# Tuning a nanobody against a mycobacterial SnoaL-like protein

The target is a SnoaL-like domain-containing protein from an unclassified Mycobacterium, possibly just one domain of it.

Target sequence: MEPTQIARTYFDSWKRQDFDGLRAILADDVTFSGPMGTASGADDYVTQLAGFGQMLDDITIEKMLADDRDVLTWFNLHPKGGDPVPVVNWCHVEDGLAQRVRVVFDPRPLL

The site spans helical residues from Thr47 to Met55, the loop and strand from Pro35 to Thr38, and Pro107, Leu110 and Leu111 near the C-terminus.

The binder is a nanobody, numbered sequentially rather than by an antibody scheme.

Starting sequence: DVQLQASGGGSVQAGGSLRLSCVASQNVRKAFMMGWYRQVPGSQRERVALIVSDIIRYAGSVEGRFTISRDNAKNSIYLQMNNLKPEDSAVYYCRAIFTRDYWGQGTQVTVSS

Predicted starting complex, target first:
């Protein structure tokens, strides 16, 4: 699966709470890091995203840029009762699956 | 399904201390977020303290007086409340987000002058 297809599936699945769809595009040993925590392994990561999703009303994409193996997505988190928070997601793709995911944002509005 | 059981409330004079406990039916290390909230009648629940991963945050009104902690072996979180004020009187609720959002039943804290 191409990096932009993986990223599109990632955000669409997370937004819809389709965690089987989300799991399907992750490598078994995927790693995640961000300002609100880390995850190691696909089941751990899906559990963390399901939990984080409970704090949100919506997720909206502004821009997505990719090359052969990597995709960067500028998107907004829409927290319940708060202003949108801009986030950049970097997804590194190996063998058609998300292998490493890193996000950068200011977590203070969510804490 | 996750159950949260909050306890440790009671009545105390201003300046006193209380320790609230919340026991979860699941391993608390696996929670995305855990925390304490409080509510007085007629108001929305107010965030008091929370843990997300290793990040701990407090409401400004309780910072320096309250301490949240986690005991993974007992599947529990605690709220140590020192130098209590009448304004701290409320029902205190523990909250945990695993894959879903769970709330305890609450425990009453009453601080008299």
């Amino acid at each position: 699966m191409e990096p932009t297809q993986i990223a599109r599936t990632y955000f669409d699945s997370w937004k819809r709470q389709d965690f089987d769809g989300l799991r399907a595009i992750l490598a078994d040993d995927v790693t995640f890091s961000g300002p609100m925590g880390t995850a190691s392994g696909a089941d751990d990561y899906v559990t963390q995203l399901a939990g984080f999703g409970q704090m949100l009303d919506d997720i909206t994409i502004e821009k997505m840029l990719a090359d052969d193996r990597d995709v960067l997505t500028w998107f907004n988190l829409h927290p319940k009762g708060g202003d949108p928070v801009p986030v950049v997601n970097w997804c590194h793709v190996e063998d058609g699956l998300a292998q490493r995911v890193r996000v950068v944002f200011d977590p203070r509005p969510l804490l | 399904d996750v159950q949260l059981q909050a306890s440790g409330g009671g009545s105390v004079q201003a300046g006193g201390s209380l320790r609230l406990s919340c026991v979860a039916s699941q391993n608390v290390r696996k929670a995305f977020m855990m925390g304490w909230y409080r509510q007085v009648p007629g108001s929305q629940r107010e965030r008091v303290a929370l843990i997300v991963s290793d990040i701990i945050r407090y409401a400004g009104s309780v910072e320096g007086r309250f301490t949240i902690s986690r005991d993974n072996a007992k599947n529990s979180i605690y709220l140590q409340m020192n130098n209590l004020k009448p304004e701290d009187s409320a029902v205190y609720y523990c909250r945990a987000i695993f894959t879903r959002d769970y709330w305890g039943q609450g425990t009453q804290v009453t601080v008299s002058s």

Every structure and binding verdict here is computed, not measured. Each round alters the template, meaning the best design so far, and is judged against it.

## 1. p.Phe32Asn

Q: Does p.Phe32Asn hurt or help binding?

A: It hurts predicted binding badly. In the template, CDR1's Phe32 rests against target Gly51, Phe52 and Met55. With asparagine, no reliable pose emerges, suggesting that a small amide cannot replace the ring on this greasy patch.

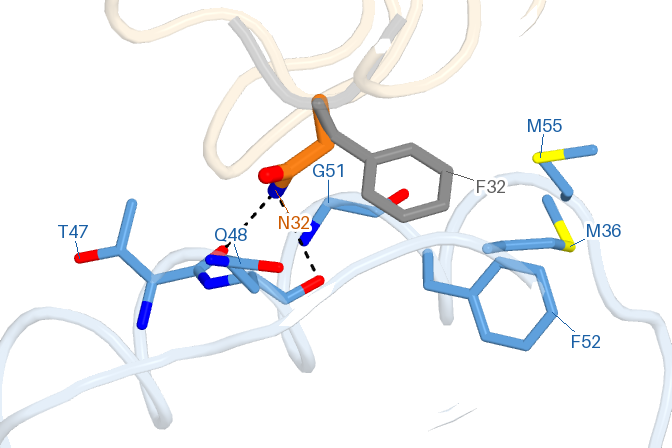
Binder p.Phe32Asn near target Gly51, Phe52 and Met55, with the old side chain gray, the new one orange and target residues blue. In every panel, a dashed line is a polar contact in that particular model; the text follows the consensus of the predictions, so the two can differ.

## 2. p.Phe98Tyr

Q: Does p.Phe98Tyr improve binding?

A: No, it is predicted to be roughly neutral, so the template stays. Either ring at this CDR3 position only grazes target Thr47, Ala50 and Gly51, probably leaving the added hydroxyl little to do.

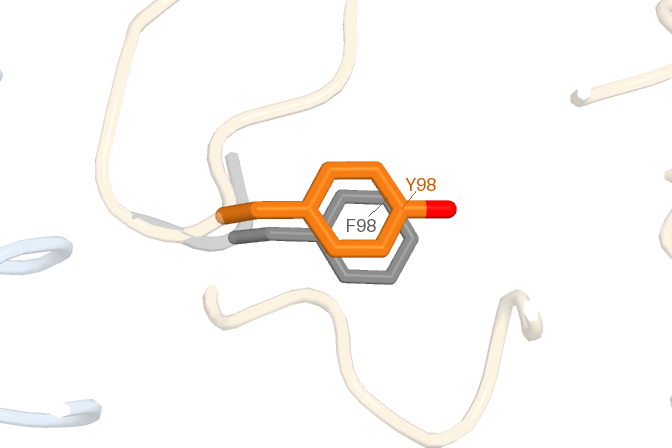
Binder p.Phe98Tyr, with no target residue close enough to draw.

## 3. p.Phe32Tyr/p.Leu50Gly/p.Arg57Gly

Q: What verdict would you give p.Phe32Tyr/p.Leu50Gly/p.Arg57Gly?

A: Unfavourable; predicted binding goes down, and the pose becomes uncertain. The glycines remove two CDR2 side chains that lean on target Leu111, while tyrosine brings a hydroxyl to the hydrophobic patch. Their effects cannot be separated.

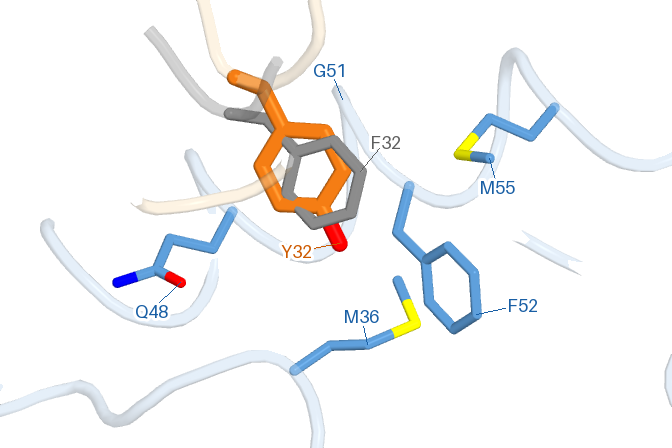
Binder p.Phe32Tyr near target Gly51, Phe52 and Met55.

## 4. p.Ile97Arg

Q: What happens to binding with p.Ile97Arg?

A: It gets much weaker in the model, which finds no convincing pose. CDR3's Ile97 lies against target Gly51 and Gln54, and a long, charged arginine probably fits poorly so close to the helix.

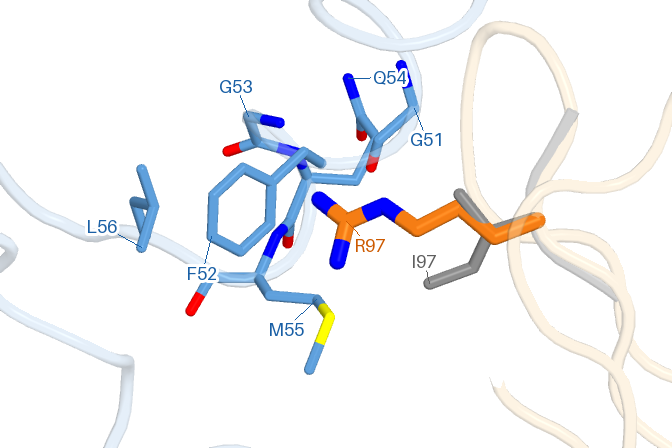
Binder p.Ile97Arg, overlaid on the template's pose, near target Gly51, Gln54 and Met55.

## 5. p.Arg57Phe/p.Asp101Asn

Q: Does p.Arg57Phe/p.Asp101Asn hurt or help?

A: It hurts predicted binding severely, leaving no dependable pose. Binder Arg57 contacts target Leu111, whereas binder Asp101 hardly reaches target Gln54. A rigid ring or a lost charge could matter, but the contacts don't say which.

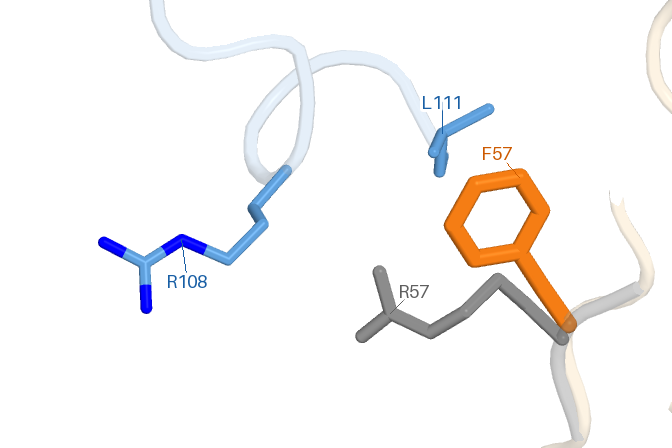
Binder p.Arg57Phe, overlaid on the template's pose, near target Arg108 and Leu111.

## 6. p.Leu50Glu/p.Arg57Leu/p.Arg100Tyr

Q: Does p.Leu50Glu/p.Arg57Leu/p.Arg100Tyr improve binding?

A: No, predicted binding is far worse, with no settled pose. Binder Leu50 and Arg57 both meet target Leu111, while binder Arg100 only brushes target Gln54. A glutamate beside that leucine may be costly, though it is not tested alone.

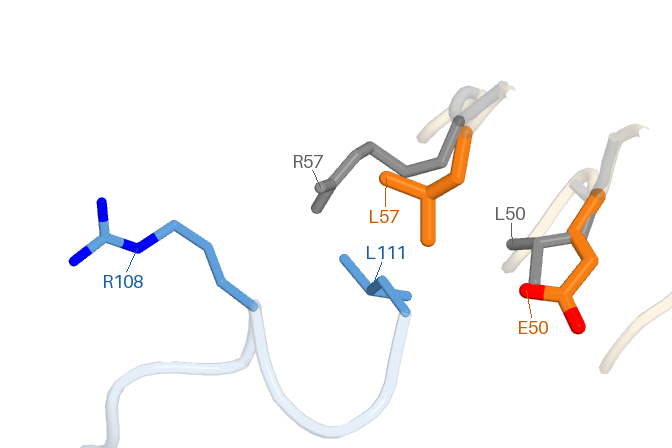
Binder p.Leu50Glu/p.Arg57Leu, overlaid on the template's pose, near target Arg108 and Leu111.

## 7. p.Ser53Met

Q: What is your verdict on p.Ser53Met?

A: Favourable; predicted binding goes up. CDR2's Ser53 scarcely reaches target Met36 and Gly37, but methionine lies against both, plus Gln48 and the target's own Phe32. Binder Asp54 gains backbone hydrogen bonds to target Met36 and Thr38, although binder Leu50 loosens from target Leu111. The longer side chain seems to fill spare space and seat the loop. This becomes the template.

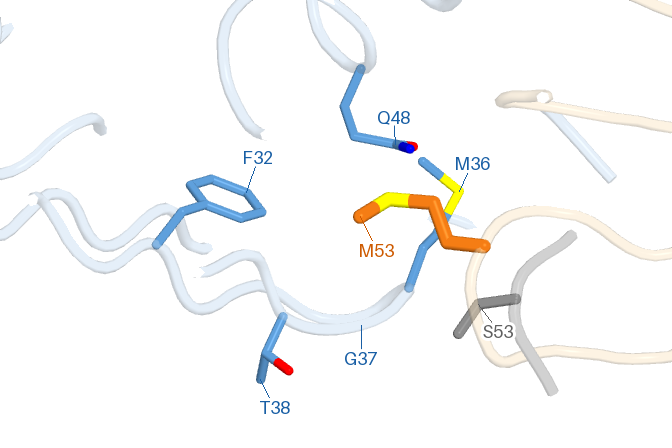
Binder p.Ser53Met near target Phe32, Met36, Gly37 and Gln48.

## 8. p.Phe32Glu/p.Ile55Tyr/p.Thr99Leu

Q: What happens if we go with p.Phe32Glu/p.Ile55Tyr/p.Thr99Leu?

A: Predicted binding gets far weaker, and no trustworthy pose remains. Three contact points change together: binder Phe32 on the hydrophobic patch, Ile55 on target Met36 and Leu111, and Thr99 on target Ala50 and Gln54. Charge on the patch is a plausible culprit.

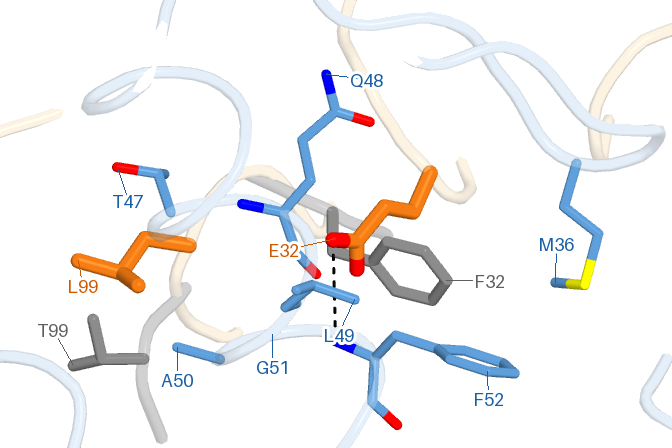
Binder p.Phe32Glu/p.Thr99Leu near target Met36, Ala50, Gly51 and Phe52.

## 9. p.Phe32Leu/p.Leu50Ala/p.Ile97Val

Q: Does p.Phe32Leu/p.Leu50Ala/p.Ile97Val hurt or help?

A: It hurts greatly in the prediction, which gives no firm pose. All three side chains stay hydrophobic but shrink. Binder Phe32 and Ile97 both cover target Gly51 and Met55, so filling that space may matter as much as being greasy.

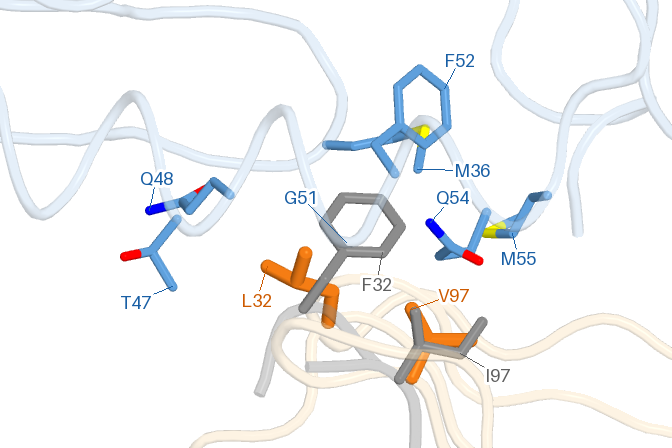
Binder p.Phe32Leu/p.Ile97Val near target Gly51, Phe52, Gln54 and Met55.

## 10. p.Lys30Gln/p.Phe32Gln/p.Thr99Val

Q: Does p.Lys30Gln/p.Phe32Gln/p.Thr99Val improve binding?

A: No, predicted binding is much worse and the pose unresolved. Binder Lys30 is marginal, and valine resembles Thr99 in shape, though it lacks the hydroxyl. Losing the binder's Phe32 ring is the likeliest cause, given round 1.

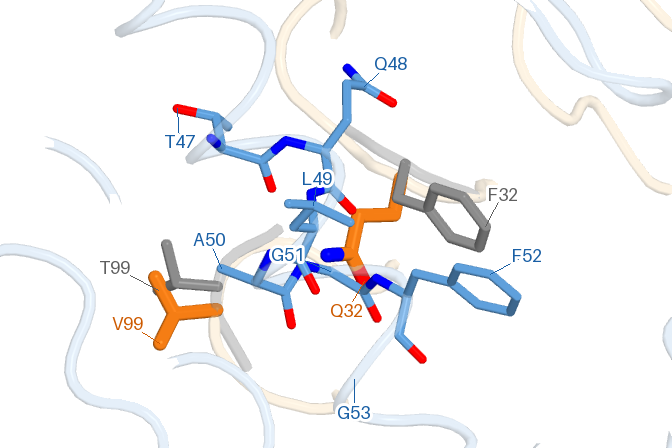
Binder p.Phe32Gln/p.Thr99Val, overlaid on the template's pose, near target Ala50, Gly51 and Phe52.

## 11. p.Met33Leu/p.Arg57Asn/p.Arg100Lys

Q: How would you judge p.Met33Leu/p.Arg57Asn/p.Arg100Lys?

A: Favourable; modelled binding rises. CDR1's Met33 has no steady contact, whereas leucine reaches target Met55. Binder Asn57 keeps the contact with target Leu111, and Lys100 stays peripheral. The added hydrophobic contact may explain the gain, but it is not isolated. All three carry forward.

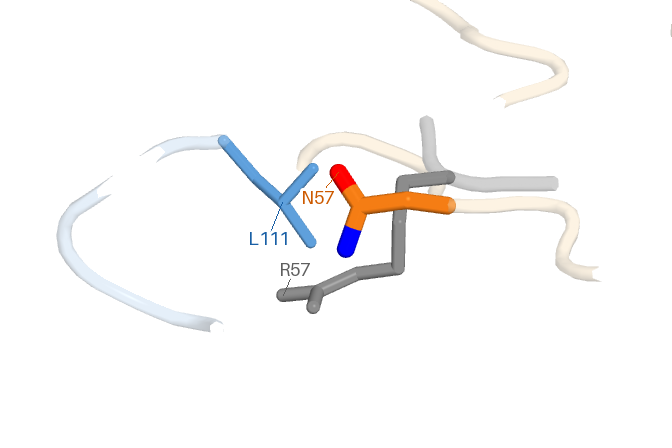
Binder p.Arg57Asn beside target Leu111.

## 12. p.Ile55Leu/p.Asn57Gly

Q: What happens to binding with p.Ile55Leu/p.Asn57Gly?

A: It is predicted to improve. Binder Leu55 keeps target Met36 and Leu111 and adds Pro107, perhaps because leucine branches farther out. Binder Gly57 nearly lets go of Leu111, while framework Arg47 regains a hydrogen bond to that residue's backbone. Some contacts lapse, including binder Asp54's bond to target Thr38. Both substitutions join the template.

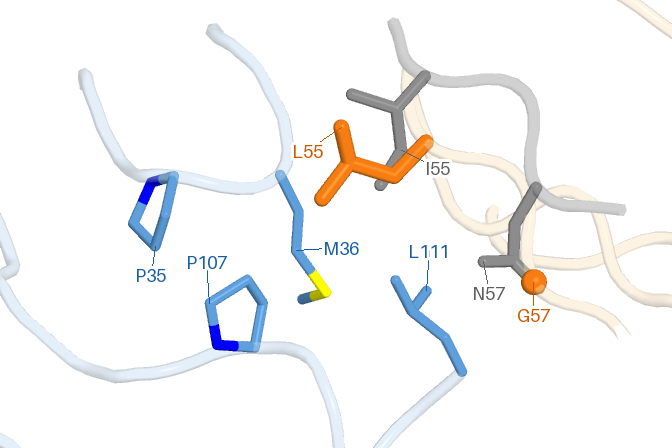
Binder p.Ile55Leu/p.Asn57Gly near target Met36, Pro107 and Leu111.

## 13. p.Phe32Ser/p.Lys100Tyr

Q: Does p.Phe32Ser/p.Lys100Tyr hurt or help?

A: It hurts predicted binding sharply. Serine hydrogen-bonds to the backbone of target Gln48 and still meets Gly51, but gives up Met36, Phe52 and Met55. Binder position 100 remains marginal. One hydrogen bond seems poor payment for the ring.

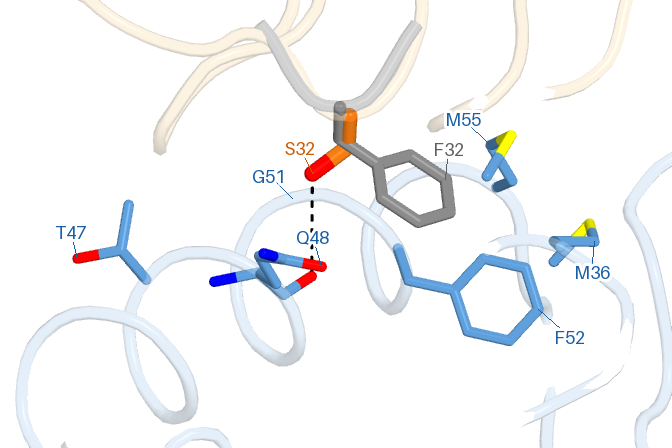
Binder p.Phe32Ser near target Met36, Gln48, Gly51, Phe52 and Met55.

## 14. p.Leu55Gln/p.Phe98Tyr

Q: Does p.Leu55Gln/p.Phe98Tyr improve binding?

A: No, the prediction is roughly neutral, and neither is kept. Binder Gln55 loses target Pro107 but holds Met36 and Leu111, while binder Tyr98 makes a backbone hydrogen bond to target Gly51. Loss and gain may cancel.

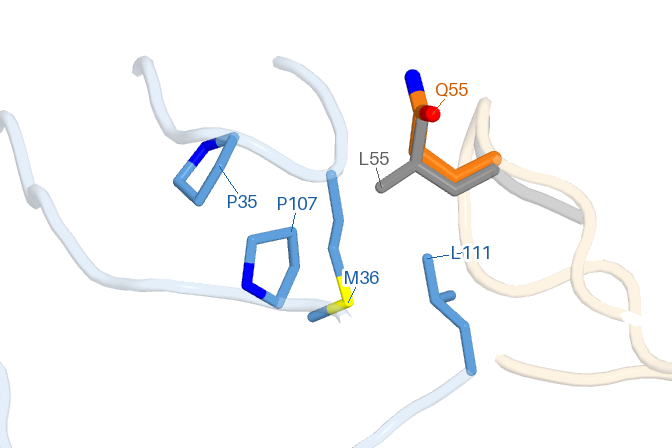
Binder p.Leu55Gln near target Met36, Pro107 and Leu111.

## 15. p.Ile56Val/p.Ile97Leu

Q: What verdict does p.Ile56Val/p.Ile97Leu earn?

A: Neutral; predicted binding is flat, so the template stands. Binder position 56 stays at the fringe. Leu97 adds target Met55, and binder Lys30 gains a salt bridge to target Asp44, but binder Leu33, Met53 and Thr99 each lose a contact. It looks like an even trade.

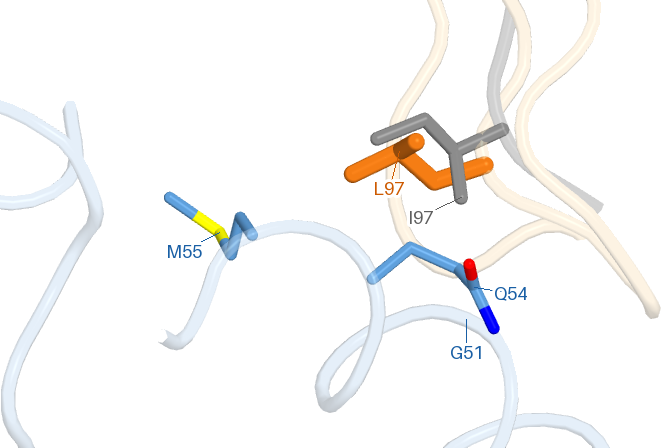
Binder p.Ile97Leu near target Gly51, Gln54 and Met55.

## 16. p.Leu55Asn

Q: What happens if we go with p.Leu55Asn?

A: Predicted binding gets weaker. Asparagine hydrogen-bonds to the backbone of target Met36 and keeps Leu111, but loses leucine's packing against Met36 and Pro107. Binder Phe32 also slips off Met36. Since glutamine was tolerated alongside Tyr98, short reach may matter more than polarity.

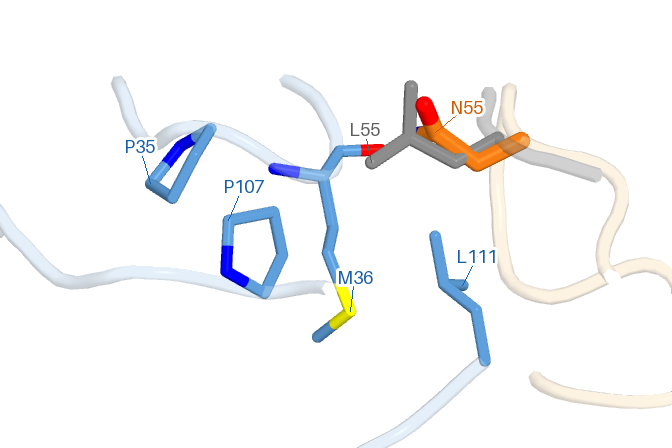
Binder p.Leu55Asn near target Met36, Pro107 and Leu111.

## 17. p.Val52Leu/p.Asp54Ser/p.Gly57Asp

Q: Does p.Val52Leu/p.Asp54Ser/p.Gly57Asp hurt or help?

A: It hurts predicted binding heavily. Binder Leu52 keeps valine's partners, target Met36 and Leu111. Ser54 trades contact with target Gly37 for another hydrogen bond to Met36. Asp57 presses on Leu111, and binder Arg47 loses its hydrogen bond there. Crowding or charge may be responsible, but the contacts don't fully explain so large a drop.

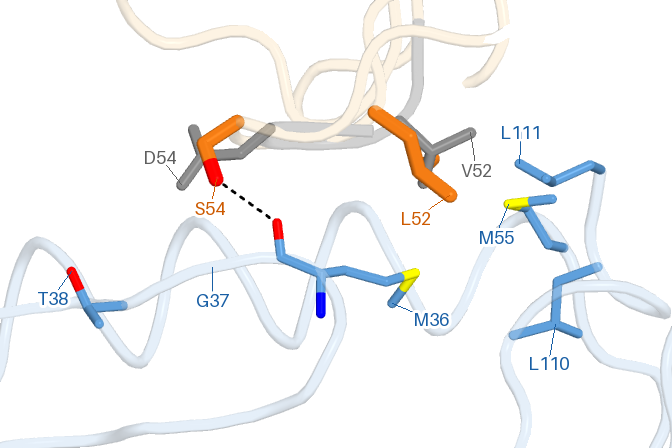
Binder p.Val52Leu/p.Asp54Ser near target Met36, Gly37 and Leu111.

## What this target wants

The best design is the template from round 12, carrying p.Met33Leu/p.Ser53Met/p.Ile55Leu/p.Arg57Gly/p.Arg100Lys. It is predicted to bind far better than the start, with a confidently modelled interface.

Final sequence: DVQLQASGGGSVQAGGSLRLSCVASQNVRKAFLMGWYRQVPGSQRERVALIVMDLIGYAGSVEGRFTISRDNAKNSIYLQMNNLKPEDSAVYYCRAIFTKDYWGQGTQVTVSS

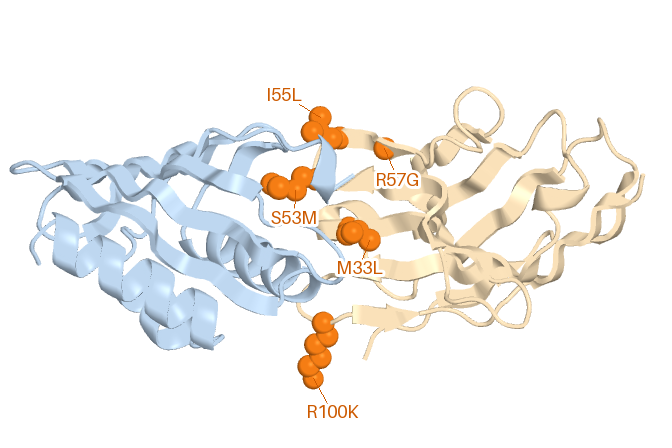
The final complex, with the target pale blue, the binder pale orange and side chains that differ from the start as orange spheres.

The predictions favor well-fitted hydrophobic cover. On the target's helix, that means phenylalanine at binder position 32 and isoleucine or leucine at 97, with Leu33 and Thr99 alongside. Around target Met36, Pro107 and Leu111, they favor binder Val52, Met53 and Leu55, with Leu50 nearby and hydrogen bonds from Arg47 and Asp54 to the target's backbone. Binder position 57 can be as small as glycine, and 98 accepts phenylalanine or tyrosine.

They argue against replacing binder Phe32, putting arginine at 97 or shortening 55 to asparagine. Acidic residues at binder positions 50 and 57 also look risky, though they appear only in combinations. At this site, a new hydrogen bond is not expected to make up for losing substantial hydrophobic packing.